User: An arginine on a loop of this cysteine methyltransferase sits between a leucine and an aspartate of my nanobody. What else makes up the site?
Target: MDQLYFERSKRQLLRDALRPNEQRDLAFRRMILSIPSGKVSTYGAVAAAAGYPRYHRAVARLLRTDPADSLPWQRVLGAGGEIKLRGAAAKEQRARLKLEGVAFISGRVDMNQFEHILAPWQVYRTE
Starting nanobody: QVQLQESGGGLVQPGGSLRLSCAASGSIFSLYRMGWYRQDPGKGRELVALIYNNGKTDYAGSVKGRFTISRDNAKNTVYLEMSSLKPEDTAVYYCNAIKIDSDLNVYLFWGQGTQVTVSS

The predicted pose of the binder on its target:
């Protein structure tokens, strides 16, 4: 009884303390950090697994504004394994993925071999 | 470890003023975003004011222009100056401290709360 009450109270207190975009961005970062080297995911899959389906643009924005190398940004792609970045950033993403052993077919990552299936994350968990 | 202790609550007439204080123990106070929240019975704690470690502030719309949050890093204390108080400001007020580190660990601490009652 008391333990169940305390667990519910801890989750509520964390939700109360975090602004909505802070909760969302923390969930996105945790999902991205979970992608192993040599595997990839998509902006949409990250958003959905984090509990925010349809927020794939917010995942992309987070990766553009996050400090360099704080997250394995190279492991997040567009649908079908497409590199959505342009210019030098696209070349760097491709180079980093090749160093991790990720293969490309016709300019796209081979998602059948390299896609990591993300486990859903509860946005309001305190553990 | 951070421990938070609120003070300064009490009974005040409408239009009155109060100053809430939140004293923090711990060597890393300056690394935390500090905030004041309040709670009506049966509801979650709602944001009143935030002060970030860089000094930036943010306020709930219902208190903007009437409440001021400030921090004194030398005293490890955060304040809420409350003026033009209204009966709807009656609540238990809680201080919190939150930090998210580079490994995405969340450090969250809440005080015990202090009652503010605005009544004629």

Expert: That arginine is the target's R19, numbering each chain sequentially rather than by an antibody scheme. Around it are a helix bearing L13, D16 and A17, and a helical stretch with E22, L26, R29, R30 and L33. All structures and binding effects here are computed, not measured. Mutations are in the nanobody, and each mutant is compared with the parent, the best design so far.

User: R33 in CDR1 forms a salt bridge with the target's E22 and hydrogen-bonds to its A17 backbone. What is the expected affinity change for R33N?

Expert: A decrease, and the mutant cannot be placed reliably. Asparagine is neutral and probably too short to stand in for arginine.

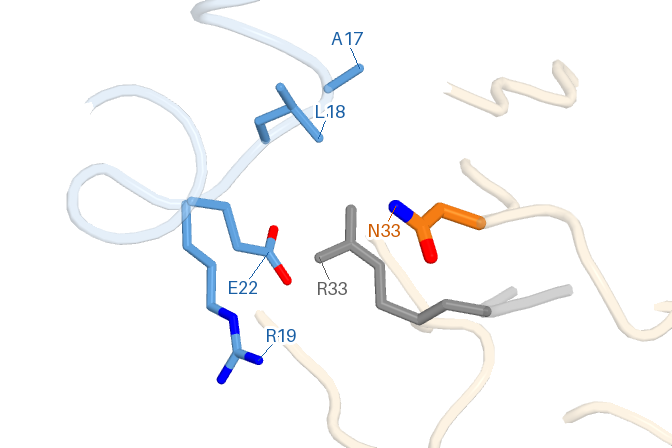
R33N near target A17, R19 and E22, with the old side chain gray, the new one orange and target residues blue. In every panel, a dashed line is a polar contact in that particular model; only those that persist from model to model count as bonds in the text.

User: L108 in CDR3 rests against the target's L14 and A17. Does L108D sacrifice predicted binding strength?

Expert: Yes, and no dependable pose emerges. Burying a carboxylate against these nonpolar residues is likely costly.

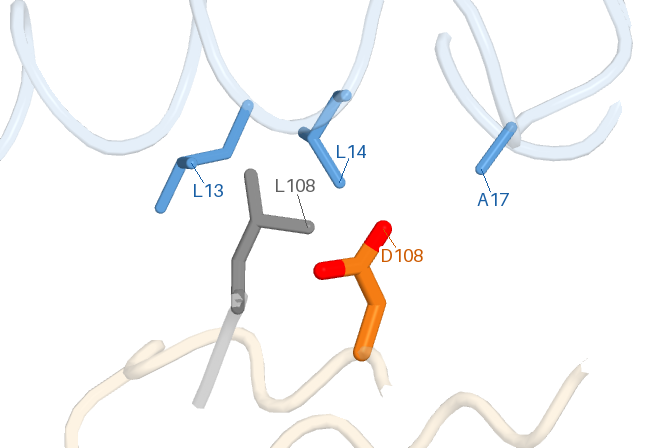
L108D beside target L13, L14 and A17.

User: Tell me whether F29S and L31F in CDR1, together with N54K and K56R in CDR2, affect binding. None of the old residues holds a lasting target contact.

Expert: They seem to: predicted binding improves greatly, and this becomes the parent. K54 meets the target's A68 and hydrogen-bonds to the D69 backbone, while R56 lies against P67 and bonds to the T65 backbone. S29 and F31 make no consistent contact. The pose shifts, bringing the nanobody's Y32 onto L26, R29 and A68, while I98 eases off L18 and L104 leaves R29. Engaging the loop around P67 plausibly helps, but no single mutation can take the credit.

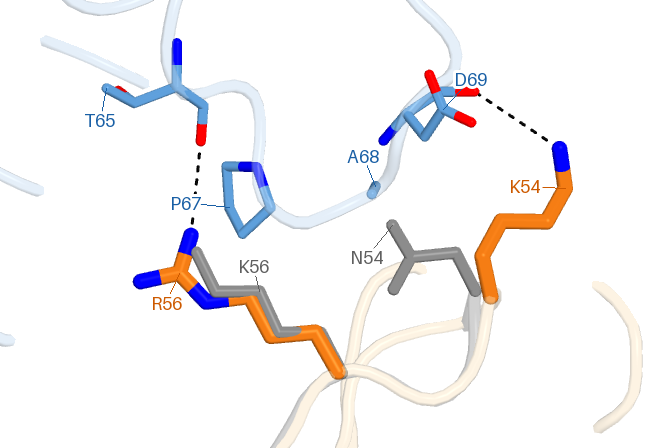
N54K and K56R by target T65, P67, A68 and D69, with the old binder laid onto the new pose.

User: I100 in CDR3 now leans on the target's R29. How's binding affected by I100Q?

Expert: It isn't, really, in the prediction, so the parent stays. Q100 only grazes R29, R30 and L33, and K54 gains contact with D69. Position 100 apparently tolerates a polar side chain.

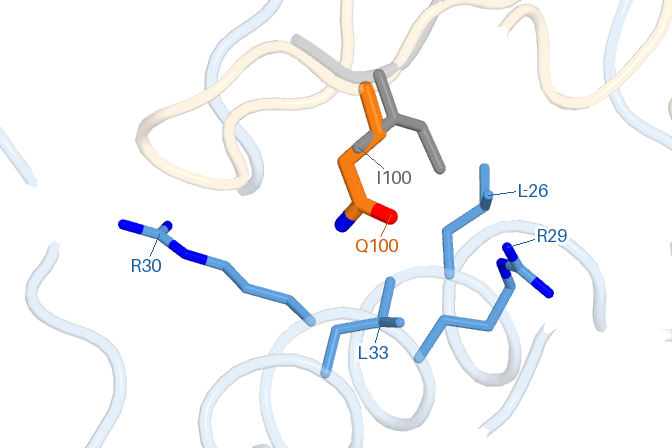
I100Q among target L26, R29, R30 and L33.

User: Summarise the binding consequence of Y32N, L50F, Y52E and L104R together. Y32 touches the target's L26, R29 and A68, and L50 touches R19. Y52 hydrogen-bonds to R19 and meets P67, while L104 contacts L33 and S34 and bonds through its backbone to R30.

Expert: Greatly reduced predicted binding, with no trustworthy pose. Losing two aromatic rings and placing a positive charge near R30 could both hurt, but the effects can't be separated.

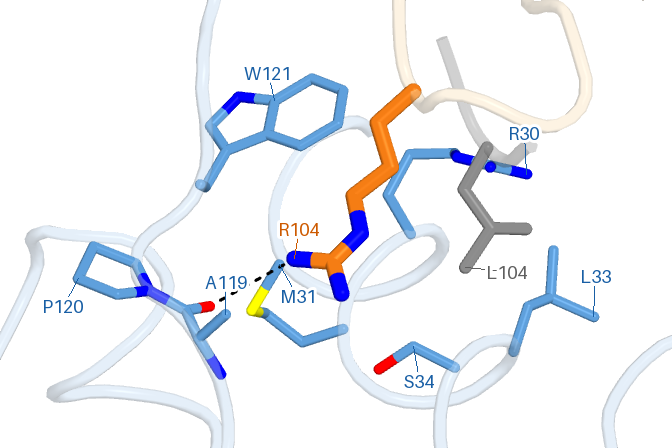
L104R near target R30, L33, S34 and W121.

User: I98 in CDR3 only brushes the target's L18, E22 and L26. What is the expected affinity change for I98G?

Expert: A large decrease, and the complex no longer models convincingly. Such light contacts don't explain that. Glycine may leave a cavity or make the base of CDR3 too flexible.

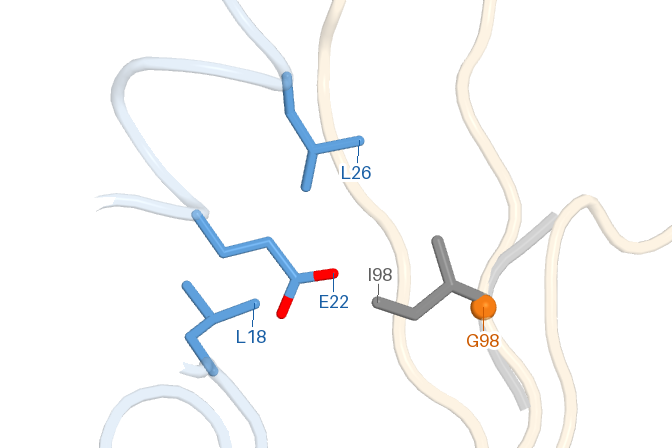
I98G near target L18, E22 and L26, overlaid on the parent's pose.

User: Does combining Y32W, Y52H, R56Q and D58N sacrifice strength? Y32 lies on the target's L26, R29 and A68, Y52 and R56 share P67, and R56 bonds to the T65 backbone. Y52 hydrogen-bonds to R19, and D58 forms a salt bridge with it.

Expert: Yes, much of the predicted strength goes, and the pose is uncertain. Asparagine keeps aspartate's shape without its charge, which may matter beside R19, though any of the four could contribute.

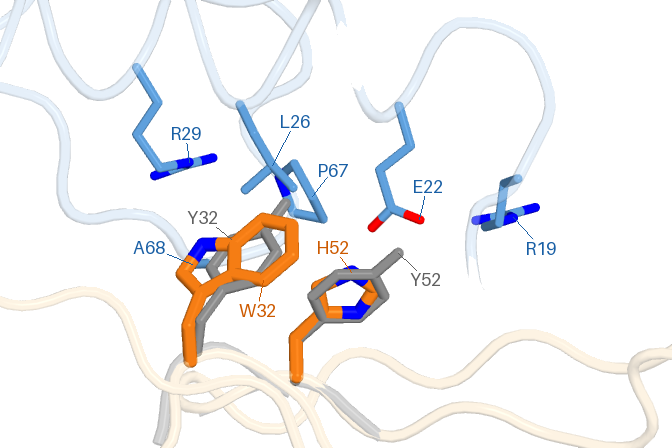
Y32W and Y52H near target R19, L26, R29 and P67, overlaid on the parent's pose.

User: Tell me whether L50P, Y52T, K54R and D58Y together affect binding. L50, Y52 and D58 surround the target's R19, Y52 also touches P67, and K54 reaches A68 and the D69 backbone.

Expert: They seem to: modelled binding weakens sharply, with no reliable placement. R19's partners all change at once, and proline may distort the strand leading into CDR2. K54R can't be judged on its own.

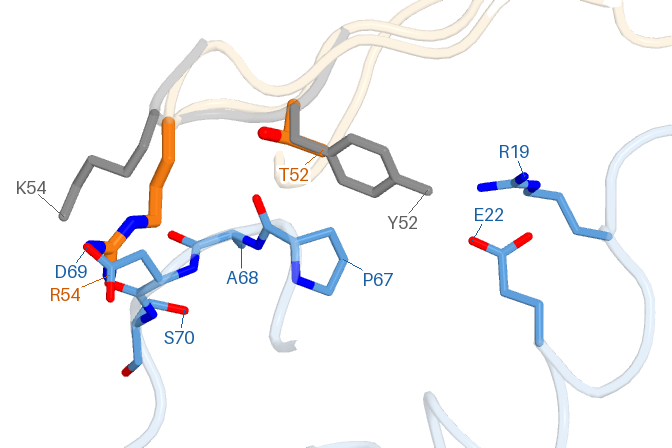
K54R and Y52T near target R19, P67, A68 and D69, overlaid on the parent's pose.

User: N53 in CDR2 has no regular contact with the target. How's binding affected by N53S?

Expert: Positively, according to the prediction, and this mutant is the new parent. S53 just skims the target's A68, K54 gains contact with D69, and L108 loses L14. The smaller residue may let CDR2 settle against the target loop, although the contacts alone hardly explain the gain.

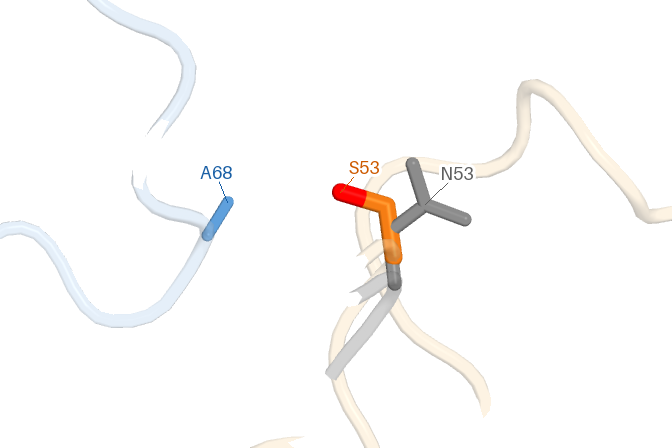
N53S beside target A68.

User: Summarise the binding consequence of Y32H, Y52N, D58T and L108F together. Y32 still covers the target's L26, R29 and A68. Y52 meets R19, P67 and now A68, D58 pairs with R19, and L108 sits on A17.

Expert: Predicted binding is much reduced, and no credible pose is found. R19 loses its tyrosine and aspartate partners, and phenylalanine might crowd A17. Neither explanation is isolated.

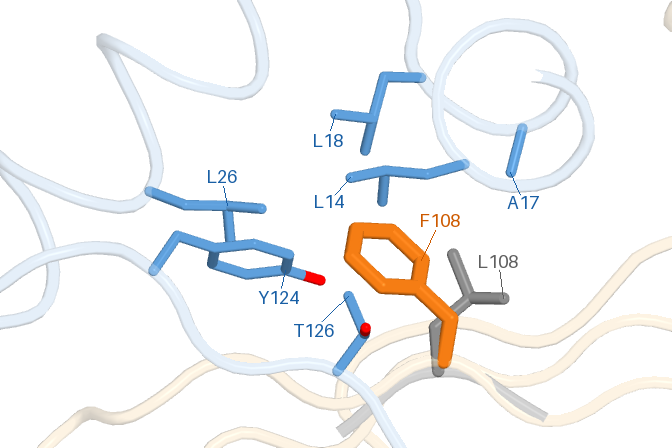
L108F near target L14, A17, L18 and Y124, overlaid on the parent's pose.

User: L104 in CDR3 nestles against the target's L33 and S34, with a backbone hydrogen bond to R30. What is the expected affinity change for L104D alone?

Expert: A large decrease. D104 touches R30 but loses the hydrogen bond, along with L33 and S34. Y52 also leaves A68, and I100 leaves R29. A nearby arginine might seem to invite an acid, yet this spot appears to favor leucine's nonpolar bulk.

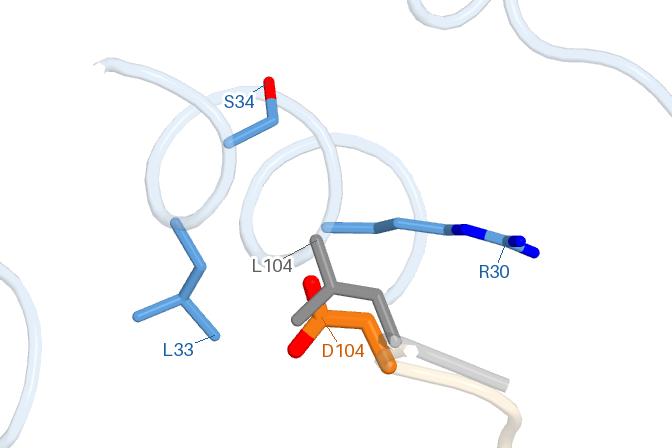
L104D beside target R30, L33 and S34.

User: Does combining Y52F, K54M, R56L and L104N sacrifice strength? Y52 hydrogen-bonds to the target's R19 and touches P67 and A68, K54 holds D69, R56 rests on P67, and L104 meets R30, L33 and S34.

Expert: Yes, the predicted loss is severe, and the pose is unresolved. CDR2 gives up a hydroxyl and two positive charges, while position 104 turns polar. That last change echoes L104D, but may not be the only cause.

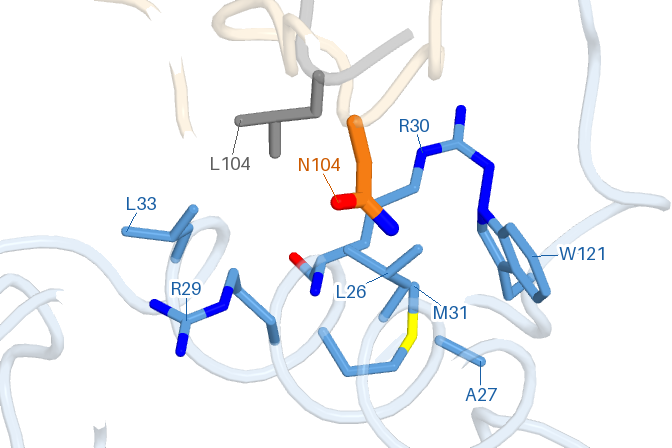
L104N near target R29, R30 and L33, overlaid on the parent's pose.

User: Y107 in CDR3 makes no persistent target contact. Tell me whether Y107L affects binding.

Expert: It doesn't appear to in the prediction, and the parent is kept. L107 also makes no lasting contact, which probably explains the indifference. K54 loses some contact with the target's D69.

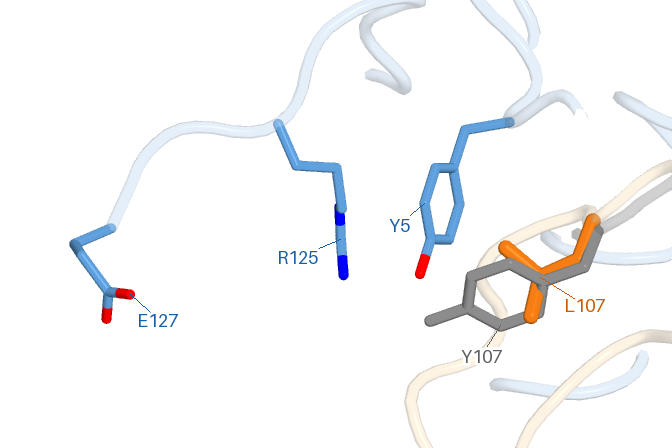
Y107L with target Y5, R125 and E127.

User: How's binding affected by D58G alone, given D58's salt bridge with the target's R19?

Expert: Negatively, and by a large predicted margin. G58 has no stable contact, and L108 regaining L14 doesn't compensate. This suggests the salt bridge matters greatly, consistent with the earlier combinations that removed the acid, though glycine could also loosen the strand.

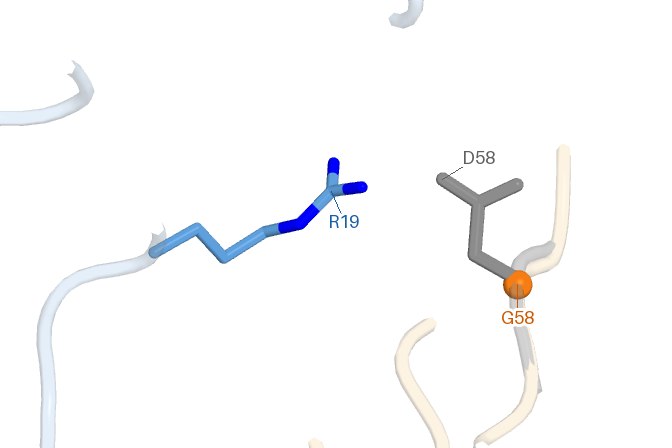
D58G beside target R19.

User: Summarise the binding consequence of Y107M, again replacing the tyrosine that has no firm contact.

Expert: Essentially unaltered predicted binding, so the parent stands. M107 doesn't engage the target either. L108 picks up the target's L14 and Y52 lets go of A68. As with leucine, the ring seems dispensable here.

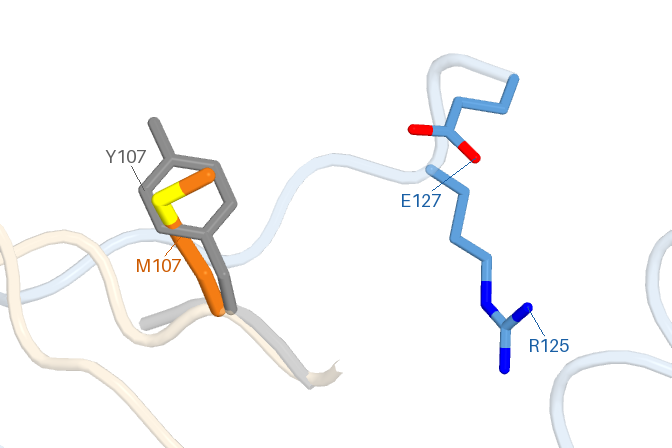
Y107M with target R125 and E127.

User: R33 still links the target's E22 and A17 backbone. What is the expected affinity change for R33P?

Expert: A large decrease, with no pose to rely on. Like asparagine, proline lacks arginine's reach and charge, and it may also strain the nanobody's backbone.

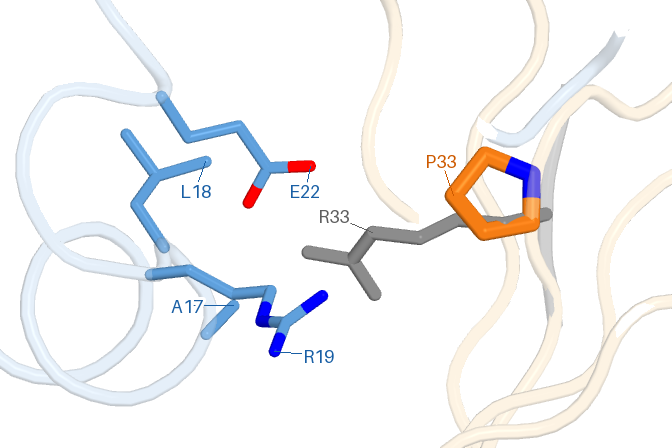
R33P near target A17, R19 and E22, overlaid on the parent's pose.

User: Does combining Y32F, K54G, R56E and L108N sacrifice strength? Y32 contacts the target's L26, R29 and A68, K54 bonds to the D69 backbone, R56 touches P67, and L108 touches A17.

Expert: Yes, predicted strength falls and the pose shifts. G54 and E56 lose the target loop, F32 moves to E22, and N108 stays on A17. R33 and Y52 make new contacts with E22 and L104 reaches L26, but framework Y37 releases A17 and R45 slips off L13. Losing the CDR2 grip may let the nanobody slide, though the mutations can't be untangled.

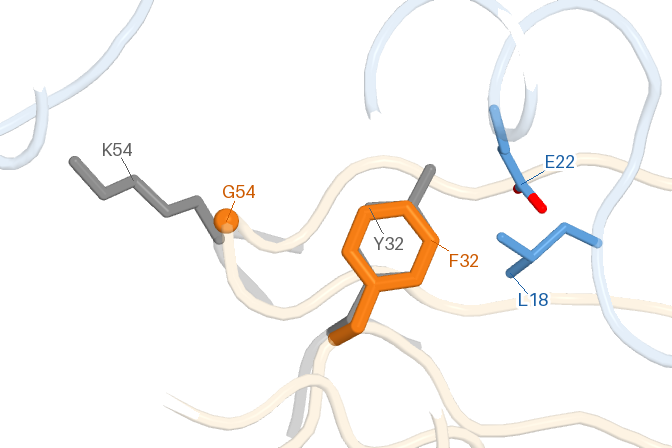
Y32F and K54G with target L18 and E22, the old binder laid onto the new pose.

User: Which design comes out best, and what does this target want?

Expert: The best carries F29S, L31F, N53S, N54K and K56R. It is predicted to bind far better than the start, with moderate confidence in its interface.
Final nanobody: QVQLQESGGGLVQPGGSLRLSCAASGSISSFYRMGWYRQDPGKGRELVALIYSKGRTDYAGSVKGRFTISRDNAKNTVYLEMSSLKPEDTAVYYCNAIKIDSDLNVYLFWGQGTQVTVSS

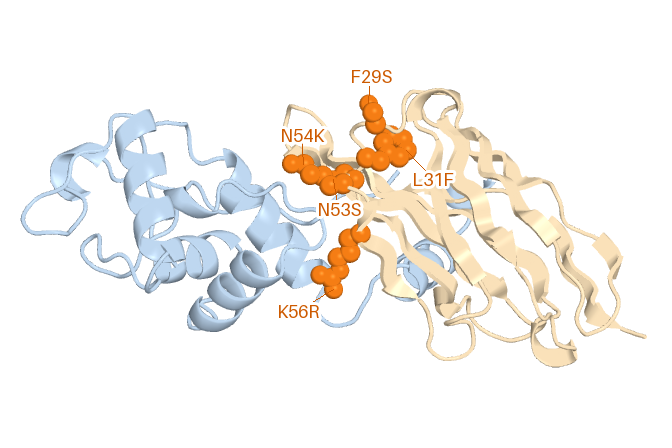
The final complex, with the target pale blue, the nanobody pale orange and side chains that differ from the start as orange spheres.

The predictions favor complementary charges at two places: the nanobody's D58 against the target's R19, and its R33 against E22 and the A17 backbone. They also favor leucine at 104 against L33 and S34, leucine at 108 by A17, and isoleucine rather than glycine at 98. Single mutations support each of these.

In CDR2, they favor a small serine at 53 and, less certainly, long basic residues at 54 and 56 along the target's P67 to D69. Y32, L50 and Y52 look worth keeping, but change only in combinations. Framework Y37, R45 and W110 cover the target's L13 to A17, and V106 touches Y124, all untested by mutation. Positions 100 and 107 tolerate the replacements tried. The changes to avoid are acids at 104 or 108, glycine at 98, and losing the charge at 33 or 58.